# Side chain by side chain: a nanobody on a helical surface

The starting design is a 124-residue nanobody (VHH), modelled against a helical patch of 5-carboxymethyl-2-hydroxymuconate isomerase from Cupriavidus.

Target sequence: MPHLITETTRQLADRIDFAQVFAGVHRELAGHGYAQLADLKSRLLVAEVALTGDDPEAGFIVTHLVMTNARPEPVQAAMAAVVLAHTAAAVRQAAFAGNVQVCVLHRLAAQGTYGKTVVVSPGAA

Starting design: DVQLVESGGGLVQPGGSLRLSCAYSGSTLGIIAVDWYRQAPGKERELVAGIGLRSTNDADSTNYADSVKGRFTISRDSAKNTVYLQMNSLKPEDTAVYYCNAVYVTLSGLYDYWGQGTQVTVSS

Folding the sequences together gives this model.
Amino acid sequence: MPHLITETTRQLADRIDFAQVFAGVHRELAGHGYAQLADLKSRLLVAEVALTGDDPEAGFIVTHLVMTNARPEPVQAAMAAVVLAHTAAAVRQAAFAGNVQVCVLHRLAAQGTYGKTVVVSPGAA
Amino acid sequence: DVQLVESGGGLVQPGGSLRLSCAYSGSTLGIIAVDWYRQAPGKERELVAGIGLRSTNDADSTNYADSVKGRFTISRDSAKNTVYLQMNSLKPEDTAVYYCNAVYVTLSGLYDYWGQGTQVTVSS
Repeated sequence: MPHLITETTRQLADRIDFAQVFAGVHRELAGHGYAQLADLKSRLLVAEVALTGDDPEAGFIVTHLVMTNARPEPVQAAMAAVVLAHTAAAVRQAAFAGNVQVCVLHRLAAQGTYGKTVVVSPGAA
Repeated sequence: DVQLVESGGGLVQPGGSLRLSCAYSGSTLGIIAVDWYRQAPGKERELVAGIGLRSTNDADSTNYADSVKGRFTISRDSAKNTVYLQMNSLKPEDTAVYYCNAVYVTLSGLYDYWGQGTQVTVSS
């Protein structure tokens, strides 16, 4: 069950529609069969204080791609490449004035410790 | 490897129209944008129009040089792996070789792929 935890600066969060970025990532990952669409969960966290090196004009976007089960290395790389392409495209489209480092970190949750259930809304049924 | 093939150039009278096509192929998964550039004799290559391939709304991901706004329209057909440049109200100053450029992202960096170019000549 992949989770995307994306961290960025206020300036980038204000210029990029991350809801659309996540929707595009989800469609492409599911389209390749890397995950079921309904199981993909993404969120944006905006740093209250951020600095890249010593340059206050620079920005970053770091996505933690958290997996609940190991995948073959080529699949892990392909999933990371999908996330990287969508986030890099969003930066390009935003025409951000400073340099932006776009990063994807692959992370694996400890095996056998991931729990999931669906709580169905009583009023929706 | 990504390959780009431009087509649709030619000779046209002022006020006429042409549609350029850029068909892209090969390892296309990493392509995030396709841009049209042009280069007139003795001038630097300049951006004409660009379109992002990772947006759900193409209008939000298109951009144009000021000199072509309102006359040129960039669009795509993802099923055909093709980007189009519709050029209307053509002027002699639009005469140039038009190049397609694909912006490609990998885990190791960002790269550009270029087509061979197609000649557009606007002559009275």

Residues are numbered sequentially along each chain, with no antibody numbering scheme. All structures and binding outcomes here are computer predictions, not measurements.

The patch is rich in alanine, whose small side chain lets a partner come close to the helix. From the binder's CDR1 loop, Ile32 rests on target Ala85, Ala88 and Ala89, while Leu29 meets target His32. Binder Ala33 lies against target Arg92, which forms a salt bridge with binder Asp35.

In CDR2, Arg54 pairs with target Glu28, and Thr56 hydrogen-bonds to target Gln20. In CDR3, Val105 covers target Leu84 and Ala85, and Leu107 reaches target Ala77 and Ala80.

Each variant is made from, and compared with, the best design so far, called the template.

## 1. L29A and I32M

For predicted binding, is the L29A/I32M variant an upgrade or a downgrade?

Result: A downgrade, so the starting design remains the template.

Alanine removes most of the side chain that meets target His32. Methionine puts a longer, more flexible chain where isoleucine covers target Ala85, Ala88 and Ala89. The variant cannot be placed reliably on the target, and either replacement could be responsible.

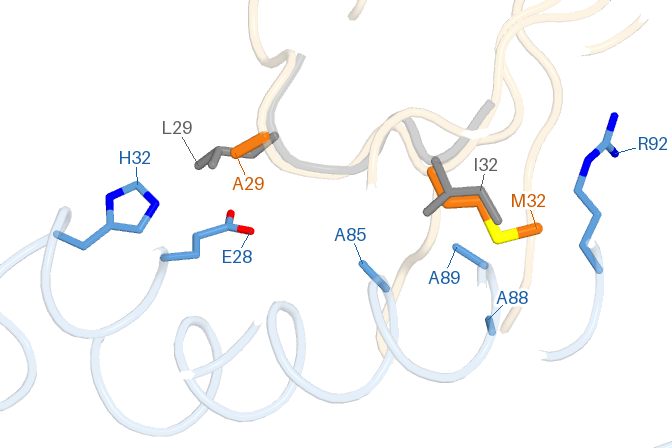
L29A and I32M near target Glu28, His32, Ala85, Ala88 and Ala89, with old side chains in gray, new ones in orange and target residues in blue. Only one of the repeated predictions is pictured each time, with dashes for its possible hydrogen bonds; the description keeps to bonds found in a majority of the models.

## 2. T28I and Y104K

How is the T28I/Y104K variant predicted to bind compared with the template?

Result: More tightly in the model. It becomes the template.

Position 28 in CDR1 becomes more hydrophobic, and position 104 in CDR3 trades an aromatic ring for a positive charge. Neither keeps steady contact with the target before or after, so the contacts do not explain the gain.

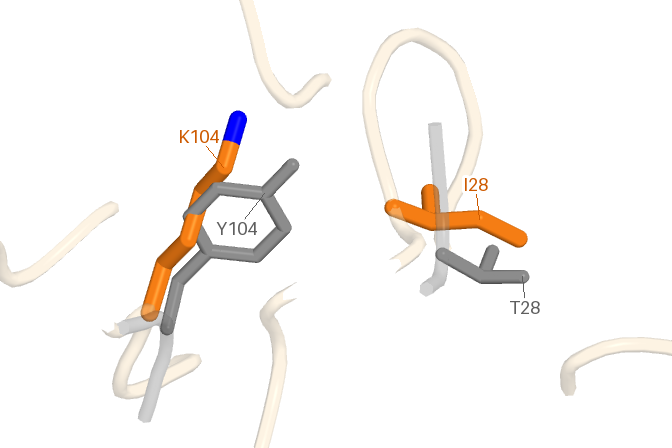
T28I and Y104K, with no target residue near enough to draw.

## 3. V105T

If V105T is made, does predicted binding suffer?

Result: Yes, it is expected to suffer. Val105 stays.

In this template, binder Val105 sits against target Leu84, Ala85 and Ala88, which threonine only grazes. The two side chains have similar shapes, but threonine exchanges a methyl for a hydroxyl, probably a poor match for this nonpolar surface.

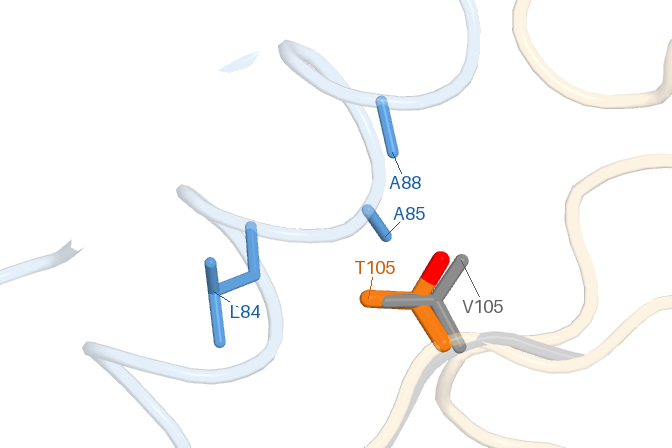
V105T beside target Leu84, Ala85 and Ala88.

## 4. T106A

Is T106A an upgrade or a downgrade for modelled binding?

Result: Neither; it is a sideways move, and the template keeps Thr106.

Both threonine and alanine merely brush target Leu84. This CDR3 side chain appears to contribute little, although it lies between two that press against the target.

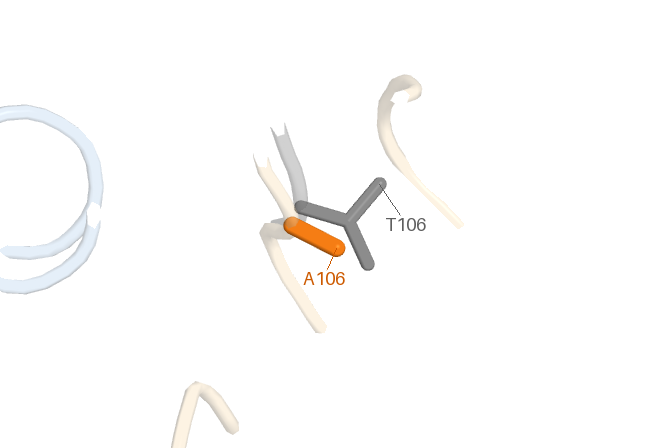
T106A, with no target residue within drawing range.

## 5. L107I

How does the L107I variant's computed binding compare with the template's?

Result: It is predicted to be weaker, so Leu107 stays.

Binder Leu107 covers target Ala77, Ala80 and Ala81. Isoleucine meets target Leu84 instead, and binder Val105 loses its contact with target Ala85. The two isomers are similarly hydrophobic, so shape is the likely cause: isoleucine branches closer to the backbone.

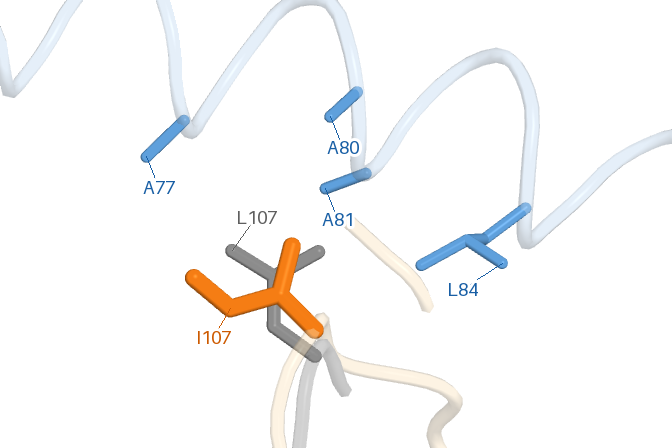
L107I beside target Ala77, Ala80, Ala81 and Leu84.

## 6. I32V

Would I32V hurt predicted binding?

Result: Yes, the predicted loss is large. The template is unchanged.

Binder Ile32 spans target Ala85, Ala88 and Ala89, whereas the valine variant has no convincing bound position. Valine is just one carbon smaller, which suggests that isoleucine's full reach matters against such short target side chains.

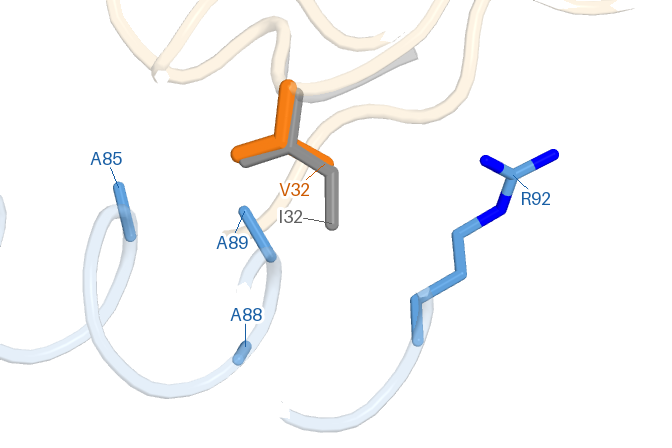
I32V beside target Ala85, Ala88, Ala89 and Arg92.

## 7. R54D

For computed binding, is R54D a step up or a step down?

Result: A large step down, and it is not kept.

Binder Arg54 forms a salt bridge with target Glu28 and lies along target His86 and Ala89. With aspartate, the binder's placement becomes uncertain. A short, negative side chain probably gives up the packing and may also repel Glu28.

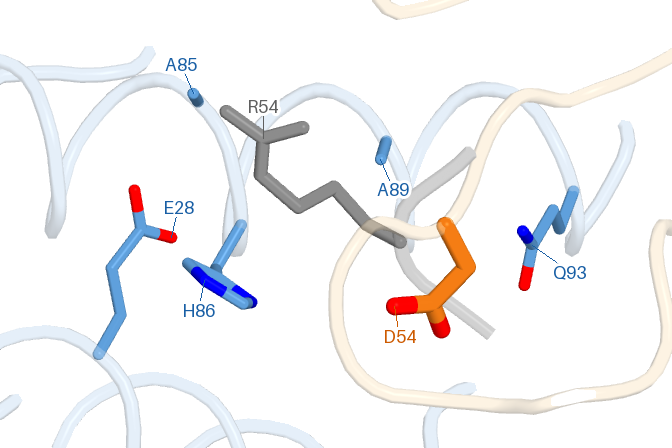
R54D near target Glu28, His86 and Ala89.

## 8. A33H and L107G

How is the A33H/L107G variant expected to bind relative to the template?

Result: Far more weakly in the model. Neither replacement is kept.

No dependable complex emerges. Histidine may crowd target Arg92 where binder Ala33 fits, while glycine removes the side chain covering target Ala77, Ala80 and Ala81. Their effects cannot be separated here.

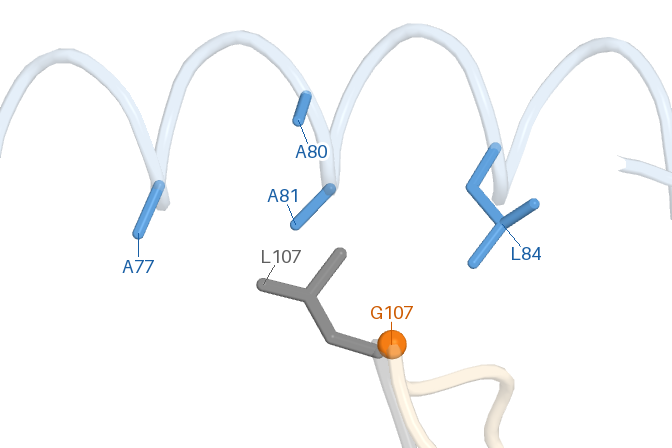
L107G, laid onto the template's pose, near target Ala77, Ala80, Ala81 and Leu84.

## 9. D35Y and L107R

If D35Y and L107R are made, does modelled binding suffer?

Result: Yes, it is predicted to suffer badly. The template stands.

Tyrosine cannot reproduce binder Asp35's salt bridge to target Arg92, and arginine brings a charge to the alanine patch under binder Leu107. Either could explain why the variant finds no clear seat on the target.

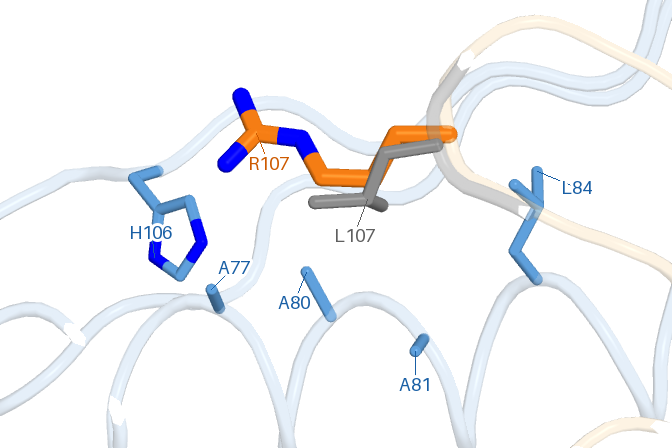
L107R, laid onto the template's pose, near target Ala77, Ala80, Ala81, Leu84 and His106.

## 10. R54Y and D112N

Is the R54Y/D112N variant an upgrade or a downgrade in predicted binding?

Result: An upgrade. Both replacements enter the template.

Binder Tyr54 gives up the salt bridge to target Glu28, keeps the contacts with target His86 and Ala89, and adds target Ala85. Broader packing by the ring may outweigh the lost charge pair. Binder position 112 has no lasting target contact as aspartate or asparagine, but removing its charge could still contribute.

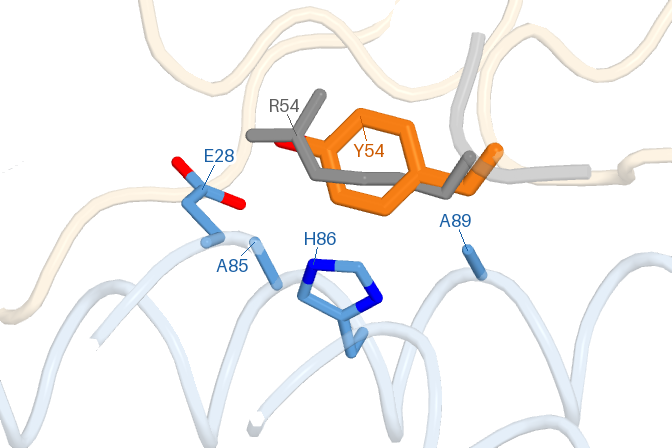
R54Y beside target Glu28, Ala85, His86 and Ala89.

## 11. I32W and T106F

How does the I32W/T106F variant compare with the template in modelled binding?

Result: It is predicted to bind far more weakly and is set aside.

The model cannot settle on a bound arrangement. Tryptophan is plausibly too bulky for isoleucine's place over target Ala85, Ala88 and Ala89. Phenylalanine also adds bulk where threonine only skims target Leu84, so it may share the blame.

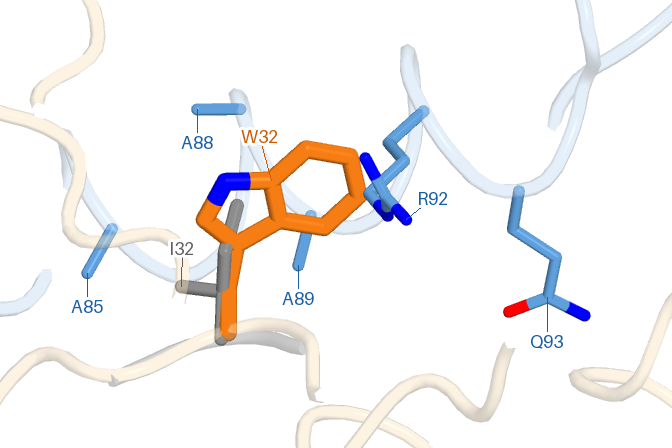
I32W, laid onto the template's pose, near target Ala85, Ala88, Ala89, Arg92 and Gln93.

## 12. I32L and Y54N

Would I32L with Y54N weaken predicted binding?

Result: Yes, by a wide margin. Ile32 and Tyr54 stay in the binder.

Leucine moves the branch point of the side chain facing target Ala85, Ala88 and Ala89. Asparagine replaces the ring on target Ala85, His86 and Ala89 with a small polar group. Both may loosen the packing, though the resulting pose is too uncertain to tell.

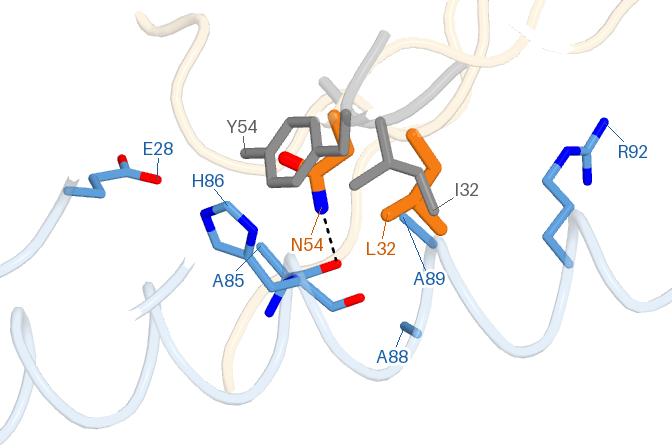
I32L and Y54N near target Ala85, His86, Ala88 and Ala89.

## 13. Y54L

For expected binding, is Y54L an upgrade or a downgrade?

Result: Neither; it comes out about level, and Tyr54 stays.

Leucine keeps tyrosine's contacts with target Ala85 and His86 but loses target Ala89. This suggests that hydrophobic packing at binder position 54 is enough, with no strict need for a ring or hydroxyl.

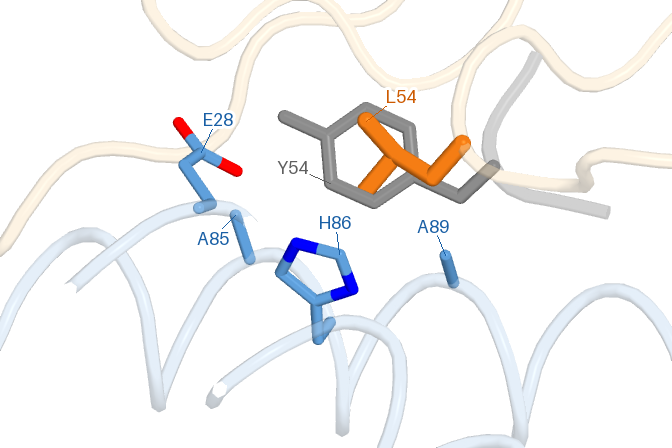
Y54L beside target Glu28, Ala85, His86 and Ala89.

## 14. Y54H and S55L

How is the Y54H/S55L variant predicted to bind next to the template?

Result: Much more weakly in the model, so neither replacement carries forward.

The CDR2 contacts rearrange. Binder His54 leaves tyrosine's place on target Ala85, His86 and Ala89 to hydrogen-bond with target Gln93. Binder Leu55 settles on Ala85 and His86, whereas serine only brushes Gln93. Binder Thr56 gains a contact with target Gly24, and binder Asp60 loses a backbone hydrogen bond to Gln93. The new contacts apparently fail to make up for the old.

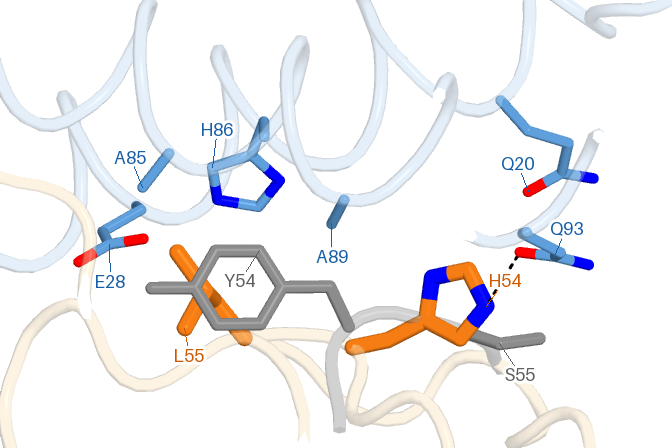
Y54H and S55L near target Ala85, His86, Ala89 and Gln93.

## 15. V34I

If V34I is made, does computed binding suffer?

Result: No, it is expected to hold steady. The template keeps Val34.

Neither valine nor isoleucine engages the target consistently. The extra carbon seems to be tolerated, even between the two binder residues that meet target Arg92.

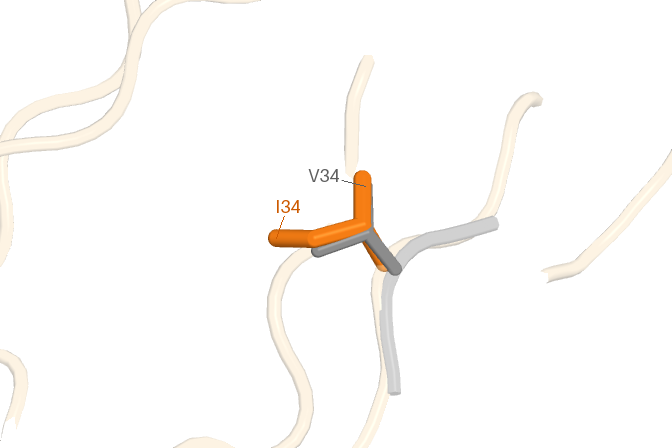
V34I, with no target residue close enough to show.

## 16. A33V and V105L

Is the A33V/V105L variant a step up or down in predicted binding?

Result: A large step down, leaving the template as it is.

Both replacements enlarge a contacting side chain: Ala33 against target Arg92, and Val105 against target Leu84, Ala85 and Ala88. No trustworthy pose results. Extra bulk at either site may hold the binder away from the helix.

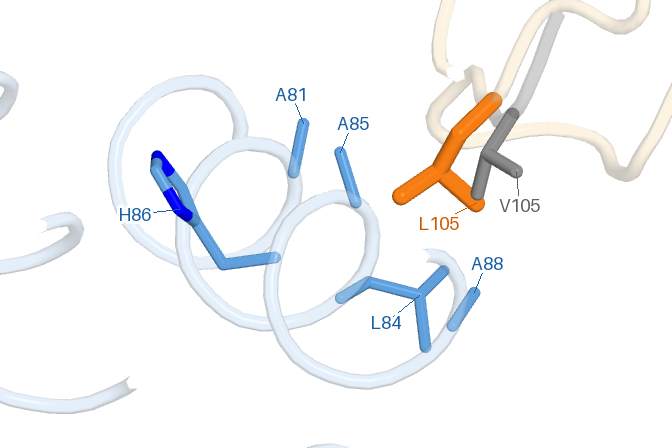
V105L, laid onto the template's pose, near target Leu84, Ala85 and Ala88.

## 17. L107F

How is the L107F variant expected to bind compared with the template?

Result: More tightly in the model. It becomes the template.

Phenylalanine keeps leucine's contacts with target Ala77 and Ala80 but loses target Ala81, and binder Val105 loses target Ala88. The contacts alone therefore do not explain the gain. One possibility is that a flat ring lies more snugly over the two alanines.

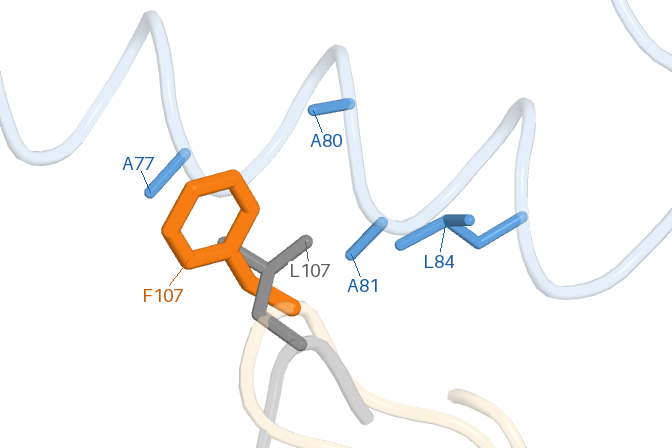
L107F beside target Ala77, Ala80, Ala81 and Leu84.

## The final design

The best design is variant 17, carrying T28I, R54Y, Y104K, L107F and D112N. It is predicted to bind far better than the starting design, and its interface is modelled with confidence.

Final sequence: DVQLVESGGGLVQPGGSLRLSCAYSGSILGIIAVDWYRQAPGKERELVAGIGLYSTNDADSTNYADSVKGRFTISRDSAKNTVYLQMNSLKPEDTAVYYCNAVKVTFSGLYNYWGQGTQVTVSS

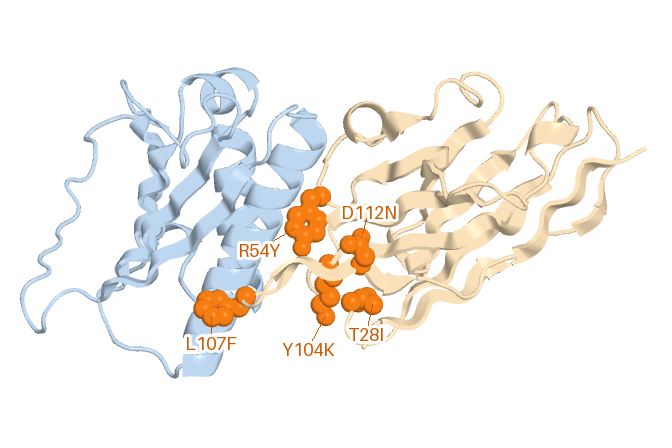
The whole final complex, with the target in pale blue, the binder in pale orange and side chains that differ from the start as orange spheres.

## What this target wants from a binder

The predictions favor closely fitted hydrophobic side chains along the target's alanine-rich helix. At binder position 32, they favor isoleucine over target Ala85, Ala88 and Ala89. Every variant that changes it fares worse, although only valine is tested alone. Position 105 favors valine against target Leu84 and Ala85. Position 107 favors phenylalanine on target Ala77 and Ala80, ahead of leucine and then isoleucine.

Binder position 54 does about equally well with tyrosine or leucine against target Ala85 and His86, and a salt bridge to target Glu28 appears dispensable. Small Ala33 and acidic Asp35 look worth keeping as the binder's partners for target Arg92, though each is changed only alongside another replacement.

The predictions argue against shortening binder Ile32, making position 105 polar or putting an acid at 54. The paired replacements add more tentative warnings against extra bulk at 32, 33 or 105, asparagine or histidine at 54, and glycine or arginine at 107. Modest changes at 34 and 106 make little difference, but where the binder presses on the helix, even a conservative replacement can cost predicted binding.